Biochemist: The target is a BspA family leucine-rich repeat surface protein from Collinsella, possibly just one domain of it: MPVRRSDPIDLSKLDTSDCTTLEGMFRGCSSVTELFDLDRLDTSNVENTSYMFLNCLTLKAVSILGWEASGITDVDQMLSGCSTYILATEEQREFLNKITGSTQHGIWTRNLS

The starting antibody Fv, with its heavy chain (HC) and light chain (LC) each numbered sequentially, is: VH: QVQLTESGPGLVAPSQSLSITCTVSGFSLTYKKVHWVRQPPGKGLEWLVVIKLNGGARYNSALKSRLSISKDNSKSQVFLKMNSLQTDDTAMYYCARGLGFSYWGQGTTLTVSS VL: DIELTQSPATLSVTPGDSVSLSCRASQSVGKRLHWYQQKSHESPRLLIKYASQLASGIPSRFSGSGSGTDFTLSINSVETEDFGMYFCQQHASSVTTFGGGTKLEIK

Backbone model:
């Protein structure tokens, strides 16, 4: 039973806890509209998210609310071709600055407490 | 703001089993992993276990057979169970949040003595 | 399991001295190594994350360096409040471990 239905990819069973890179993971997924449980992806060992959402033309939001992003240093073109909201917390401000500095599109954040 | 608070029975007899609880506030267990770390009196820090976002766990291999961890996201509580307690399990028990642990509880002392 | 070896076990210094504490890993941990200070009867306090990133609220006299297996915590001009225990911690394997600690004490 997926909770999110419009052209979604459900990430709830993906275990990335030992991954050092998510480079290009959704690159060119131009018809994907939602990524369920993206915000709960374990990024604890991730260093590189370059090109992760490159040309995700229809993606409605990129939620990173649960990401531990202090170790992510490589973010080249992470959001190029992806005109979307980024949903994040203030704890992720430094990471947001990195990823907005590498792309040209609208980005929106919220404080969640 | 962000707080973690440990609670436990204080004193327990050898061979017993117990649960120690970490109650959190200012963040959601849906989005943050919580770890248990202990420190015997006068000794260093020993990592015990993490509960992951999906509810799975990774344990210190030397203690794995005696430990289990669970959580209740709606109650903001993480539960550590430890079986077959021995006197050398006497320690301060902390819960902590993060990868570099920016937030620690004050700790709760467990003394295992007859 | 990845073992962390801290040296020296004890470092006796006078306030104003600059010091370096070593942490060595049995296998590469990349930059996934963190440093903590613990004073008597207190919880540990995060000083440095990811080998070199200064944690919020930590004075700039603290710095960290290294990657792979060899890491250093440096304190430029030790102050009296800096005495206590220092621990390193890694999270590059399926389990996390701490080093045995270095005691920084007044001479």
């Amino acid at each position: 039973m997926p909770v999110r239905r419009s052209d979604p990819i459900d990430l709830s069973k993906l275990d990335t806890s030992d991954c050092t890179t998510l480079e290009g993971m959704f690159r060119g997924c131009s018809s994907v509209t939602e990524l369920f449980d993206l915000d709960r992806l374990d990024t604890s060992n991730v260093e590189n998210t370059s090109y992760m959402f490159l040309n995700c033309l229809t993606l409605k939001a990129v939620s990173i609310l649960g990401w531990e992003a202090s170790g992510i240093t490589d973010v080249d073109q992470m959001l190029s071709g992806c005109s979307t909201y980024i949903l994040a917390t203030e704890e992720q401000r430094e990471f947001l600055n990195k990823i907005t500095g590498s792309t040209q599109h609208g980005i929106w954040t919220r404080n969640l407490s | 703001q962000v707080q973690l608070t440990e609670s436990g029975p204080g004193l327990v007899a050898p061979s017993q089993s117990l649960s120690i609880t970490c109650t959190v506030s200012g963040f959601s267990l849906t989005y943050k992993k919580v770890h248990w770390v202990r420190q015997p009196p006068g000794k260093g820090l020993e990592w015990l276990v993490v509960i992951k976002l999906n509810g799975g766990a990774r344990y210190n291999s030397a203690l794995k057979s005696r430990l289990s961890i669970s959580k209740d996201n709606s109650k903001s509580q993480v539960f550590l169970k430890m079986n077959s307690l021995q006197t050398d399990d006497t320690a301060m028990y902390y819960c902590a949040r993060g990868l570099g642990f920016s937030y620690w509880g004050q700790g709760t002392t467990l003394t295992v003595s007859s | 399991d990845i073992e962390l070896t801290q040296s020296p076990a004890t470092l006796s210094v006078t306030p104003g001295d600059s010091v370096s504490l070593s942490c060595r890993a049995s296998q590469s941990v990349g930059k996934r190594l963190h440093w903590y200070q613990q004073k008597s009867h207190e919880s540990p306090r995060l000083l440095i994350k990811y080998a070199s990133q200064l944690a919020s609220g930590i004075p700039s006299r603290f710095s960290g360096s290294g990657s792979g297996t060899d890491f250093t915590l440096s304190i430029n001009s030790v102050e009296t409040e800096d005495f206590g225990m220092y621990f390193c911690q890694q999270h590059a394997s399926s389990v996390t471990t701490f080093g045995g600690g270095t005691k920084l004490e007044i001479k």

Structural biologist: Every structure and outcome here is a computed prediction, with no laboratory measurement behind it.

Biochemist: In which direction does HC L99A push binding?

Structural biologist: Upward, in the prediction. In CDR-H3, Leu99 rests against target Ser44 and Glu68. Alanine keeps only the Ser44 contact, and LC His91 gains a backbone hydrogen bond to target Asn45. A bulky hydrophobic group may fit this polar patch poorly. This variant becomes the working design.

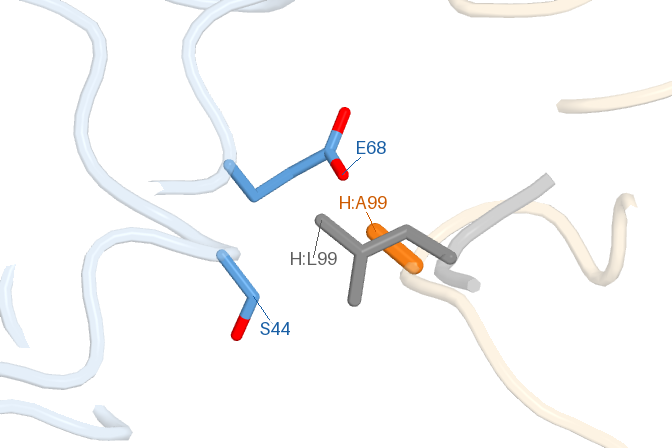
HC L99A beside target Ser44 and Glu68, with the old side chain gray, the new one orange and target residues blue. In every panel, a dashed line is a polar contact in that particular model; a bond that most other predictions lack is treated as absent in the text.

Biochemist: What would you expect HC T30I to do to binding strength?

Structural biologist: Probably nothing. Thr30 in CDR-H1 only grazes target Arg40, and isoleucine does the same, so the extra hydrocarbon finds little to bury. Threonine stays.

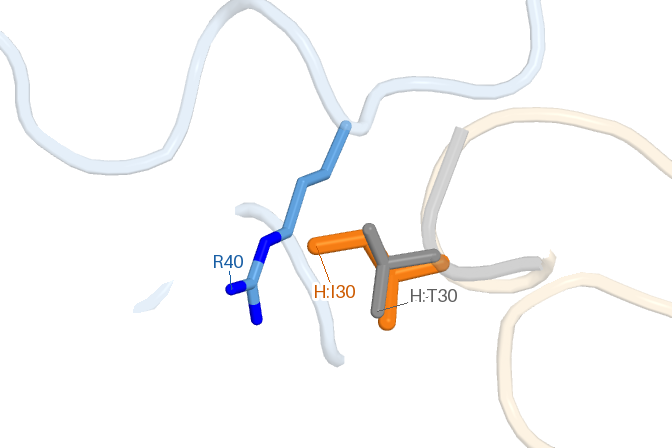
HC T30I near target Arg40.

Biochemist: Should I expect LC R32D to boost binding?

Structural biologist: No, expect a decline. Arg32 in CDR-L1 lies against target Asn45 and forms a salt bridge with Glu47. Aspartate merely brushes target Ser44 and Asn45. Being short and negative, it cannot pair with the glutamate, which likely explains the loss. Arginine is kept.

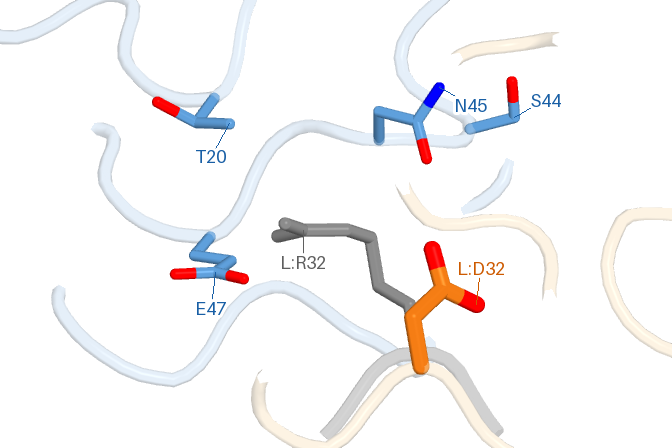
LC R32D with target Thr20, Ser44, Asn45 and Glu47.

Biochemist: How does HC R58K with LC A92K affect recognition of the target?

Structural biologist: Predicted recognition looks essentially the same. In CDR-H2, lysine gives up Arg58's salt bridge to target Asp18, while in CDR-L3, Lys92 skims target Asn45 just as alanine does. LC Arg32 gains a hydrogen bond to Asn45, but LC His91 loses its own, and HC Ala99 and LC Tyr50 lose contacts with target Ser44. These losses cost surprisingly little. Neither replacement is adopted.

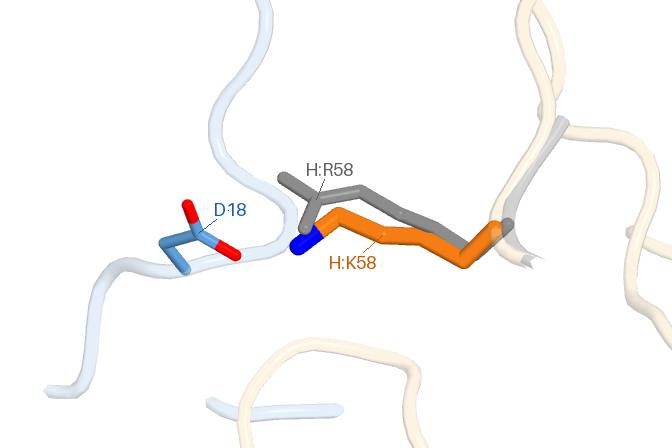
HC R58K near target Asp18.

Biochemist: Which way does HC Y31R/K52R move binding?

Structural biologist: Downward, as modelled. Tyr31 in CDR-H1 hydrogen-bonds to target Asp39 and nestles against Asp39, Arg40, Leu65 and Gly66. Arginine makes a salt bridge with Asp39 and still meets Gly66, but loses the other packing and brings positive charge near Arg40. In CDR-H2, Arg52 preserves lysine's salt bridge to target Asp15 and adds a hydrogen bond to Ser17. I suspect the lost ring, though the replacements are not separated. Both are dropped.

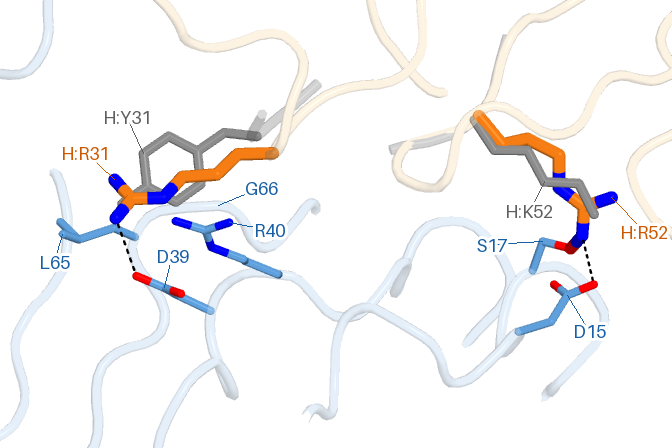
HC Y31R/K52R with target Asp15, Ser17, Asp39, Arg40, Leu65 and Gly66.

Biochemist: What do you expect from HC R97K with LC R32G?

Structural biologist: Probably much weaker binding. In the working design, HC Arg97 of CDR-H3 only just reaches target Glu91, and lysine makes no lasting contact. Glycine at LC 32 gives up both the packing against target Asn45 and the salt bridge to Glu47. That fits the aspartate result, but the HC replacement may share the blame. Both arginines stay.

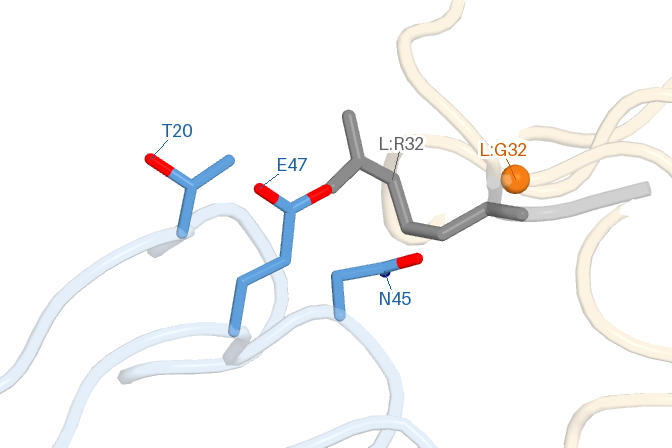
LC R32G with target Thr20, Asn45 and Glu47.

Biochemist: Is HC A99L with LC S94H likely to boost binding?

Structural biologist: No, a decline is predicted. Leucine again touches target Glu68 as well as Ser44, while LC His91 loses its hydrogen bond to target Asn45 and LC Tyr50 its bond to the Ser44 backbone. In CDR-L3, His94 grazes target Asp18 much as serine does. Its share is unknown, but the result agrees with the earlier preference for alanine at HC 99. The pair is set aside.

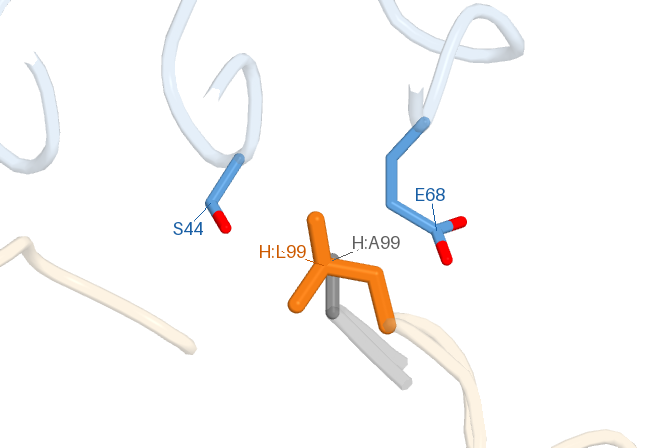
HC A99L beside target Ser44 and Glu68.

Biochemist: What is the effect of HC T30V on recognition?

Structural biologist: Essentially none in the prediction. Valine sits more snugly against target Arg40 than threonine does, but the hydrogen bonds from LC Tyr50 and His91 to target Ser44 and Asn45 disappear. As with isoleucine, a more hydrophobic residue brings no net benefit, so threonine remains.

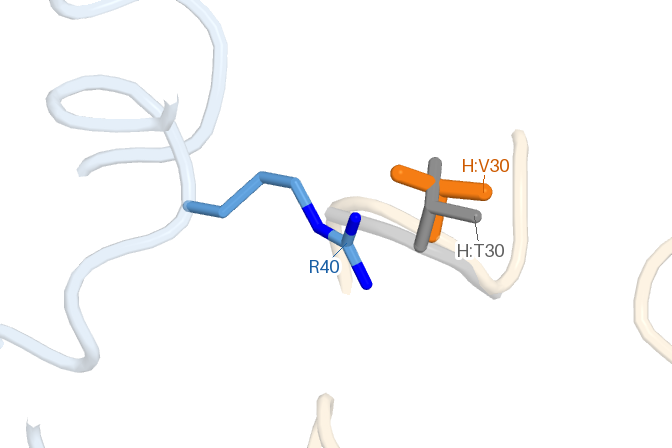
HC T30V near target Arg40.

Biochemist: In which direction does HC K32R with LC R32K push binding?

Structural biologist: Nowhere; predicted binding stays put. HC Lys32 in CDR-H1 skims target Gly66 and Trp67, whereas arginine lies against Gly66, hydrogen-bonds to the Leu65 backbone and forms a salt bridge with Glu91. Lysine at LC 32 keeps the salt bridge to target Glu47 and hydrogen-bonds to Asn45, though LC His91 loses its bond there. Either positive residue seems able to serve at LC 32. The working design is unchanged.

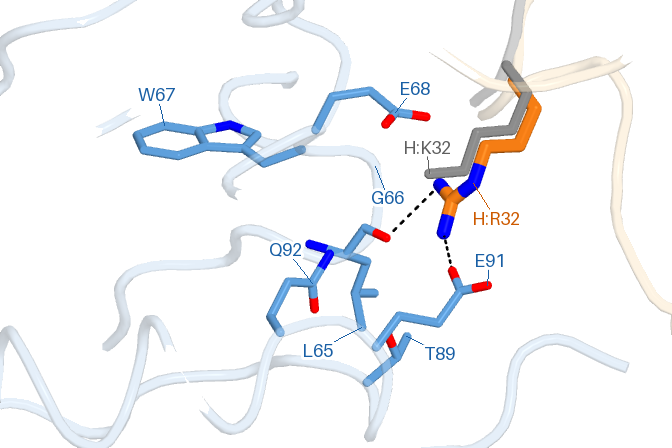
HC K32R with target Leu65, Gly66, Trp67, Glu68, Thr89, Glu91 and Gln92.

Biochemist: What would LC R32W do to binding strength?

Structural biologist: Probably weaken it. Tryptophan spreads over target Asn45, Val46 and Glu47, but arginine's salt bridge is gone. LC Ala92 gains a backbone hydrogen bond to Asn45, while LC Tyr50 loses its bond to target Ser44. Broader packing apparently cannot substitute for positive charge here, and arginine stays.

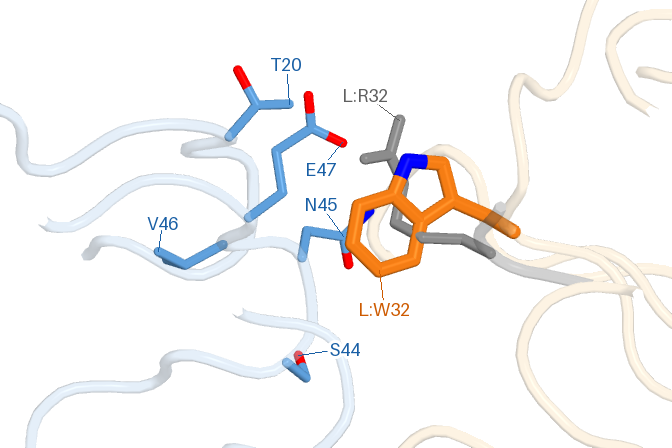
LC R32W with target Thr20, Ser44, Asn45, Val46 and Glu47.

Biochemist: Should I expect a boost from HC L53Q/G98D?

Structural biologist: Yes, a boost is predicted. Leu53 in CDR-H2 leans on target Arg40, whereas glutamine lightly touches Arg40, Leu41 and Asp42. In CDR-H3, Gly98 has no persistent contact, and aspartate settles against target Glu68 despite their like charges. HC Ala99 trades its contact with target Ser44 for a backbone hydrogen bond to Glu68. HC Lys32 gains a hydrogen bond to the target's Gly66 backbone and a salt bridge to Glu91.

Those new bonds may outweigh the repulsion, but neither replacement can be credited alone. Both enter the working design.

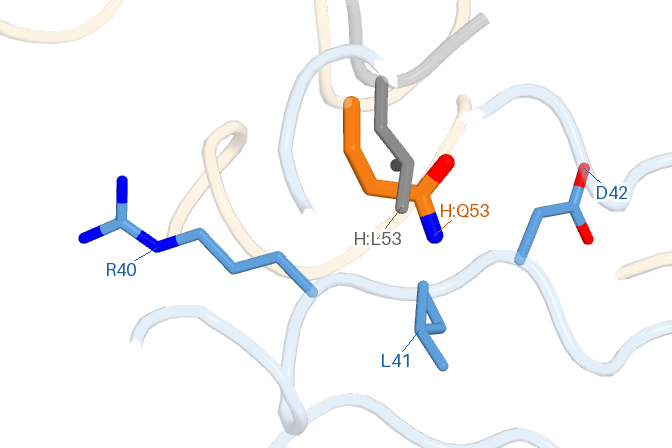
HC L53Q with target Arg40, Leu41 and Asp42.

Biochemist: How does HC N54M/R58W affect recognition?

Structural biologist: It looks essentially the same in the model. Asn54 in CDR-H2 brushes target Ser12 and Lys13, while methionine fits against Ser12, Asp37 and Arg40. HC Thr30 and Gln53 also gain backbone hydrogen bonds to Arg40. However, Arg58 in the working design has salt bridges to target Asp15 and Asp18, and tryptophan merely skims Ser17 and Asp18. Gains and losses may cancel, or both may be minor. Neither replacement is kept.

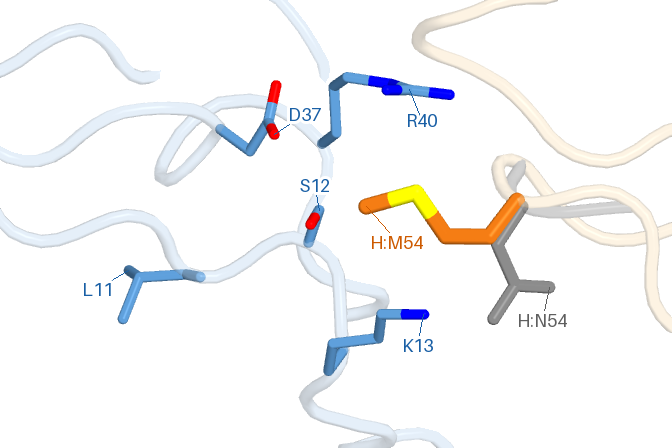
HC N54M with target Leu11, Ser12, Lys13, Asp37 and Arg40.

Biochemist: Which way does HC F27V/Y31S move binding?

Structural biologist: Sharply downward, in the prediction. Tyr31 now covers target Asp39, Arg40, Leu65, Gly66 and Leu112, whereas serine only grazes Asp39 and Gly66. HC Lys32 also loses its salt bridge to target Glu91. Neither residue at HC 27 holds on to the target, though phenylalanine could support the shape of CDR-H1. Losing Tyr31 again accompanies a decline, again alongside another replacement. Both are discarded.

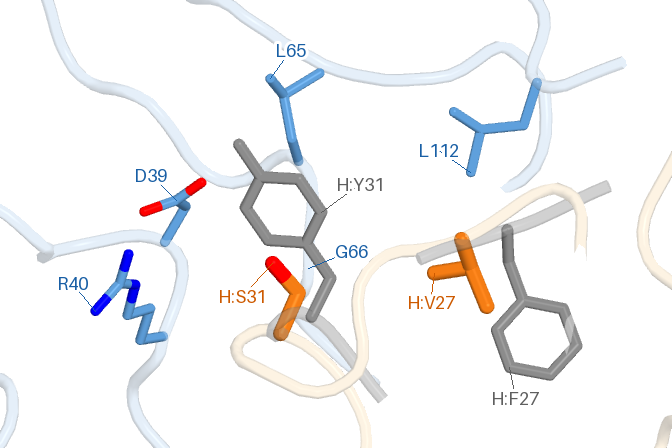
HC F27V/Y31S with target Asp39, Arg40, Leu65, Gly66 and Leu112.

Biochemist: What would you expect HC T30I/K32R to do?

Structural biologist: Probably nothing to binding. Isoleucine rests against target Arg40, as threonine now does. Arg32 retains lysine's links to target Gly66 and Glu91, adding a hydrogen bond to the Trp67 backbone and contact with Glu68. Meanwhile, HC Asp98 comes near the like charge of Glu91, perhaps offsetting those additions. The working design stands.

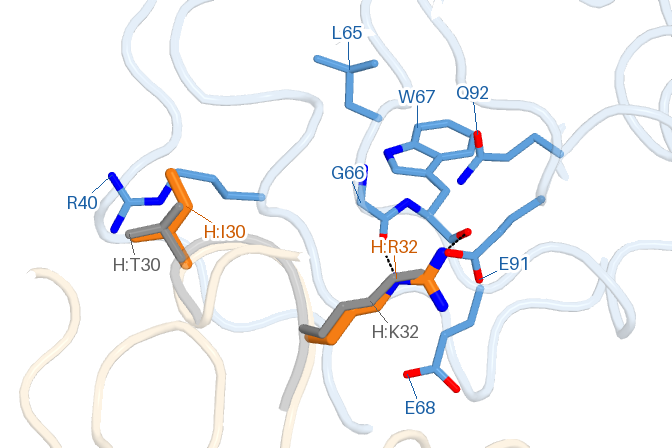
HC T30I/K32R with target Arg40, Leu65, Gly66, Trp67, Glu68, Glu91 and Gln92.

Biochemist: Should HC R58I/Y103W boost binding?

Structural biologist: No, expect no change. Isoleucine abandons the salt bridges to target Asp15 and Asp18, and in CDR-H3, tryptophan loses Tyr103's faint contact with target Glu91. HC Asp98 ends up near Glu91, and LC Arg32 loses a hydrogen bond to target Asn45. The contacts do not explain the steady outcome, although Arg58 looks dispensable in yet another pairing. Neither replacement is adopted.

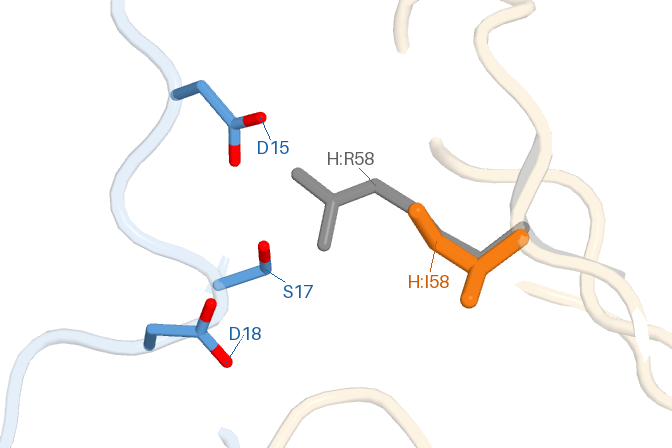
HC R58I with target Asp15, Ser17 and Asp18.

Biochemist: What does HC K32R alone do to recognition?

Structural biologist: Predicted recognition is essentially the same. Arginine again adds contacts with target Trp67 and Glu68, and again HC Asp98 lies close to target Glu91. Lysine already supplies the Gly66 hydrogen bond and the Glu91 salt bridge, which may be all this position needs, so it stays.

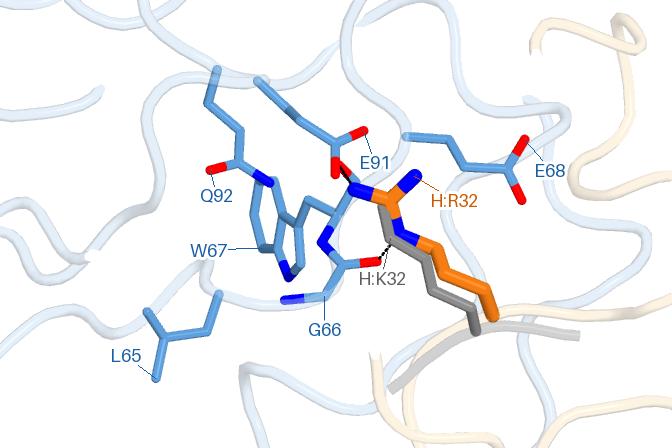
HC K32R with target Leu65, Gly66, Trp67, Glu68, Glu91 and Gln92.

Biochemist: In which direction does LC G30S push binding?

Structural biologist: Neither way, as computed. Gly30 in CDR-L1 makes no lasting contact, while serine hydrogen-bonds to target Glu47. That glutamate is already paired with LC Arg32, and an extra bond may offer little over one to water. Glycine is retained.

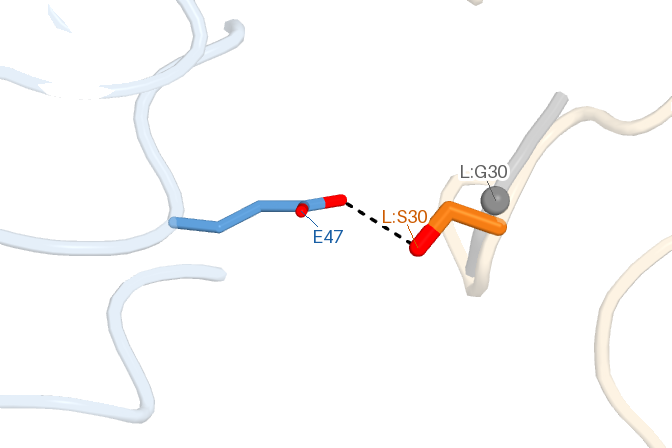
LC G30S near target Glu47.

Biochemist: What would you expect HC Y103F to do to binding strength?

Structural biologist: Probably nothing. Removing the hydroxyl ends the marginal contact with target Glu91, and HC Asp98 sits near that glutamate. Together with the tryptophan variant, this suggests the hydroxyl contributes little. Tyrosine stays.

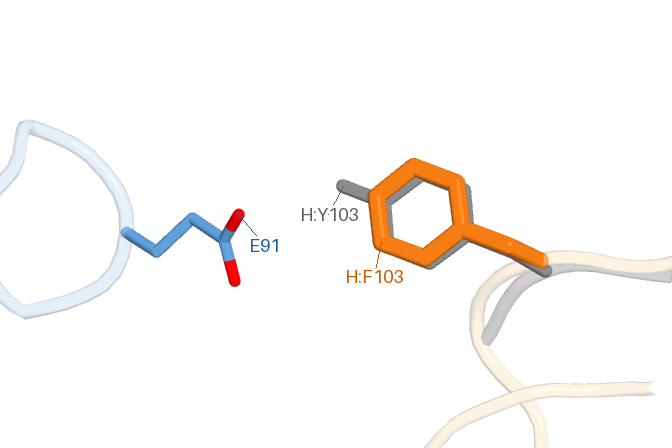
HC Y103F near target Glu91.

Biochemist: Which design comes out best overall?

Structural biologist: The one carrying HC L53Q/G98D/L99A. It is predicted to bind far better than the start, with moderate confidence in the modelled interface. Its sequence is: VH: QVQLTESGPGLVAPSQSLSITCTVSGFSLTYKKVHWVRQPPGKGLEWLVVIKQNGGARYNSALKSRLSISKDNSKSQVFLKMNSLQTDDTAMYYCARDAGFSYWGQGTTLTVSS VL: DIELTQSPATLSVTPGDSVSLSCRASQSVGKRLHWYQQKSHESPRLLIKYASQLASGIPSRFSGSGSGTDFTLSINSVETEDFGMYFCQQHASSVTTFGGGTKLEIK

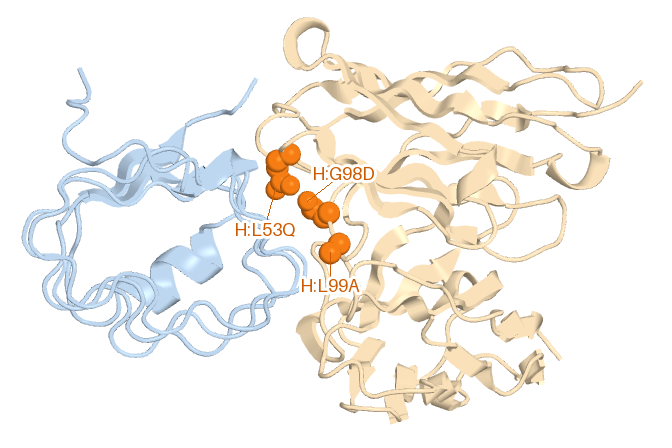
The whole final complex, with the target pale blue, the binder pale orange and side chains that differ from the start as orange spheres.

Biochemist: So what does this target want from a binder?

Structural biologist: The predictions favor positive side chains facing its acidic loops. The clearest case is arginine, or apparently lysine, at LC 32 opposite target Glu47. HC Lys33 pairs with target Asp42, HC Lys52 with Asp15, and HC Lys32 and Arg97 with Glu91, though the need for those charges is not tested in isolation. LC Lys49, Tyr50, Gln53, His91 and Ser94 add hydrogen bonds around target Ser70, Ser44, Asn45 and Asp18, and their individual worth is also unknown.

The predictions also favor tyrosine at HC 31, spanning target Asp39, Arg40, Leu65 and Gly66, although that evidence comes from paired replacements. At HC 99 they prefer small alanine, with HC Gln53 and Asp98 helping as a pair. HC 30, 58 and 103 and LC 30 tolerate the alternatives tried, so an added contact or a lost salt bridge need not matter.

They argue against removing the positive charge at LC 32, giving up the ring at HC 31, or putting leucine's bulk at HC 99.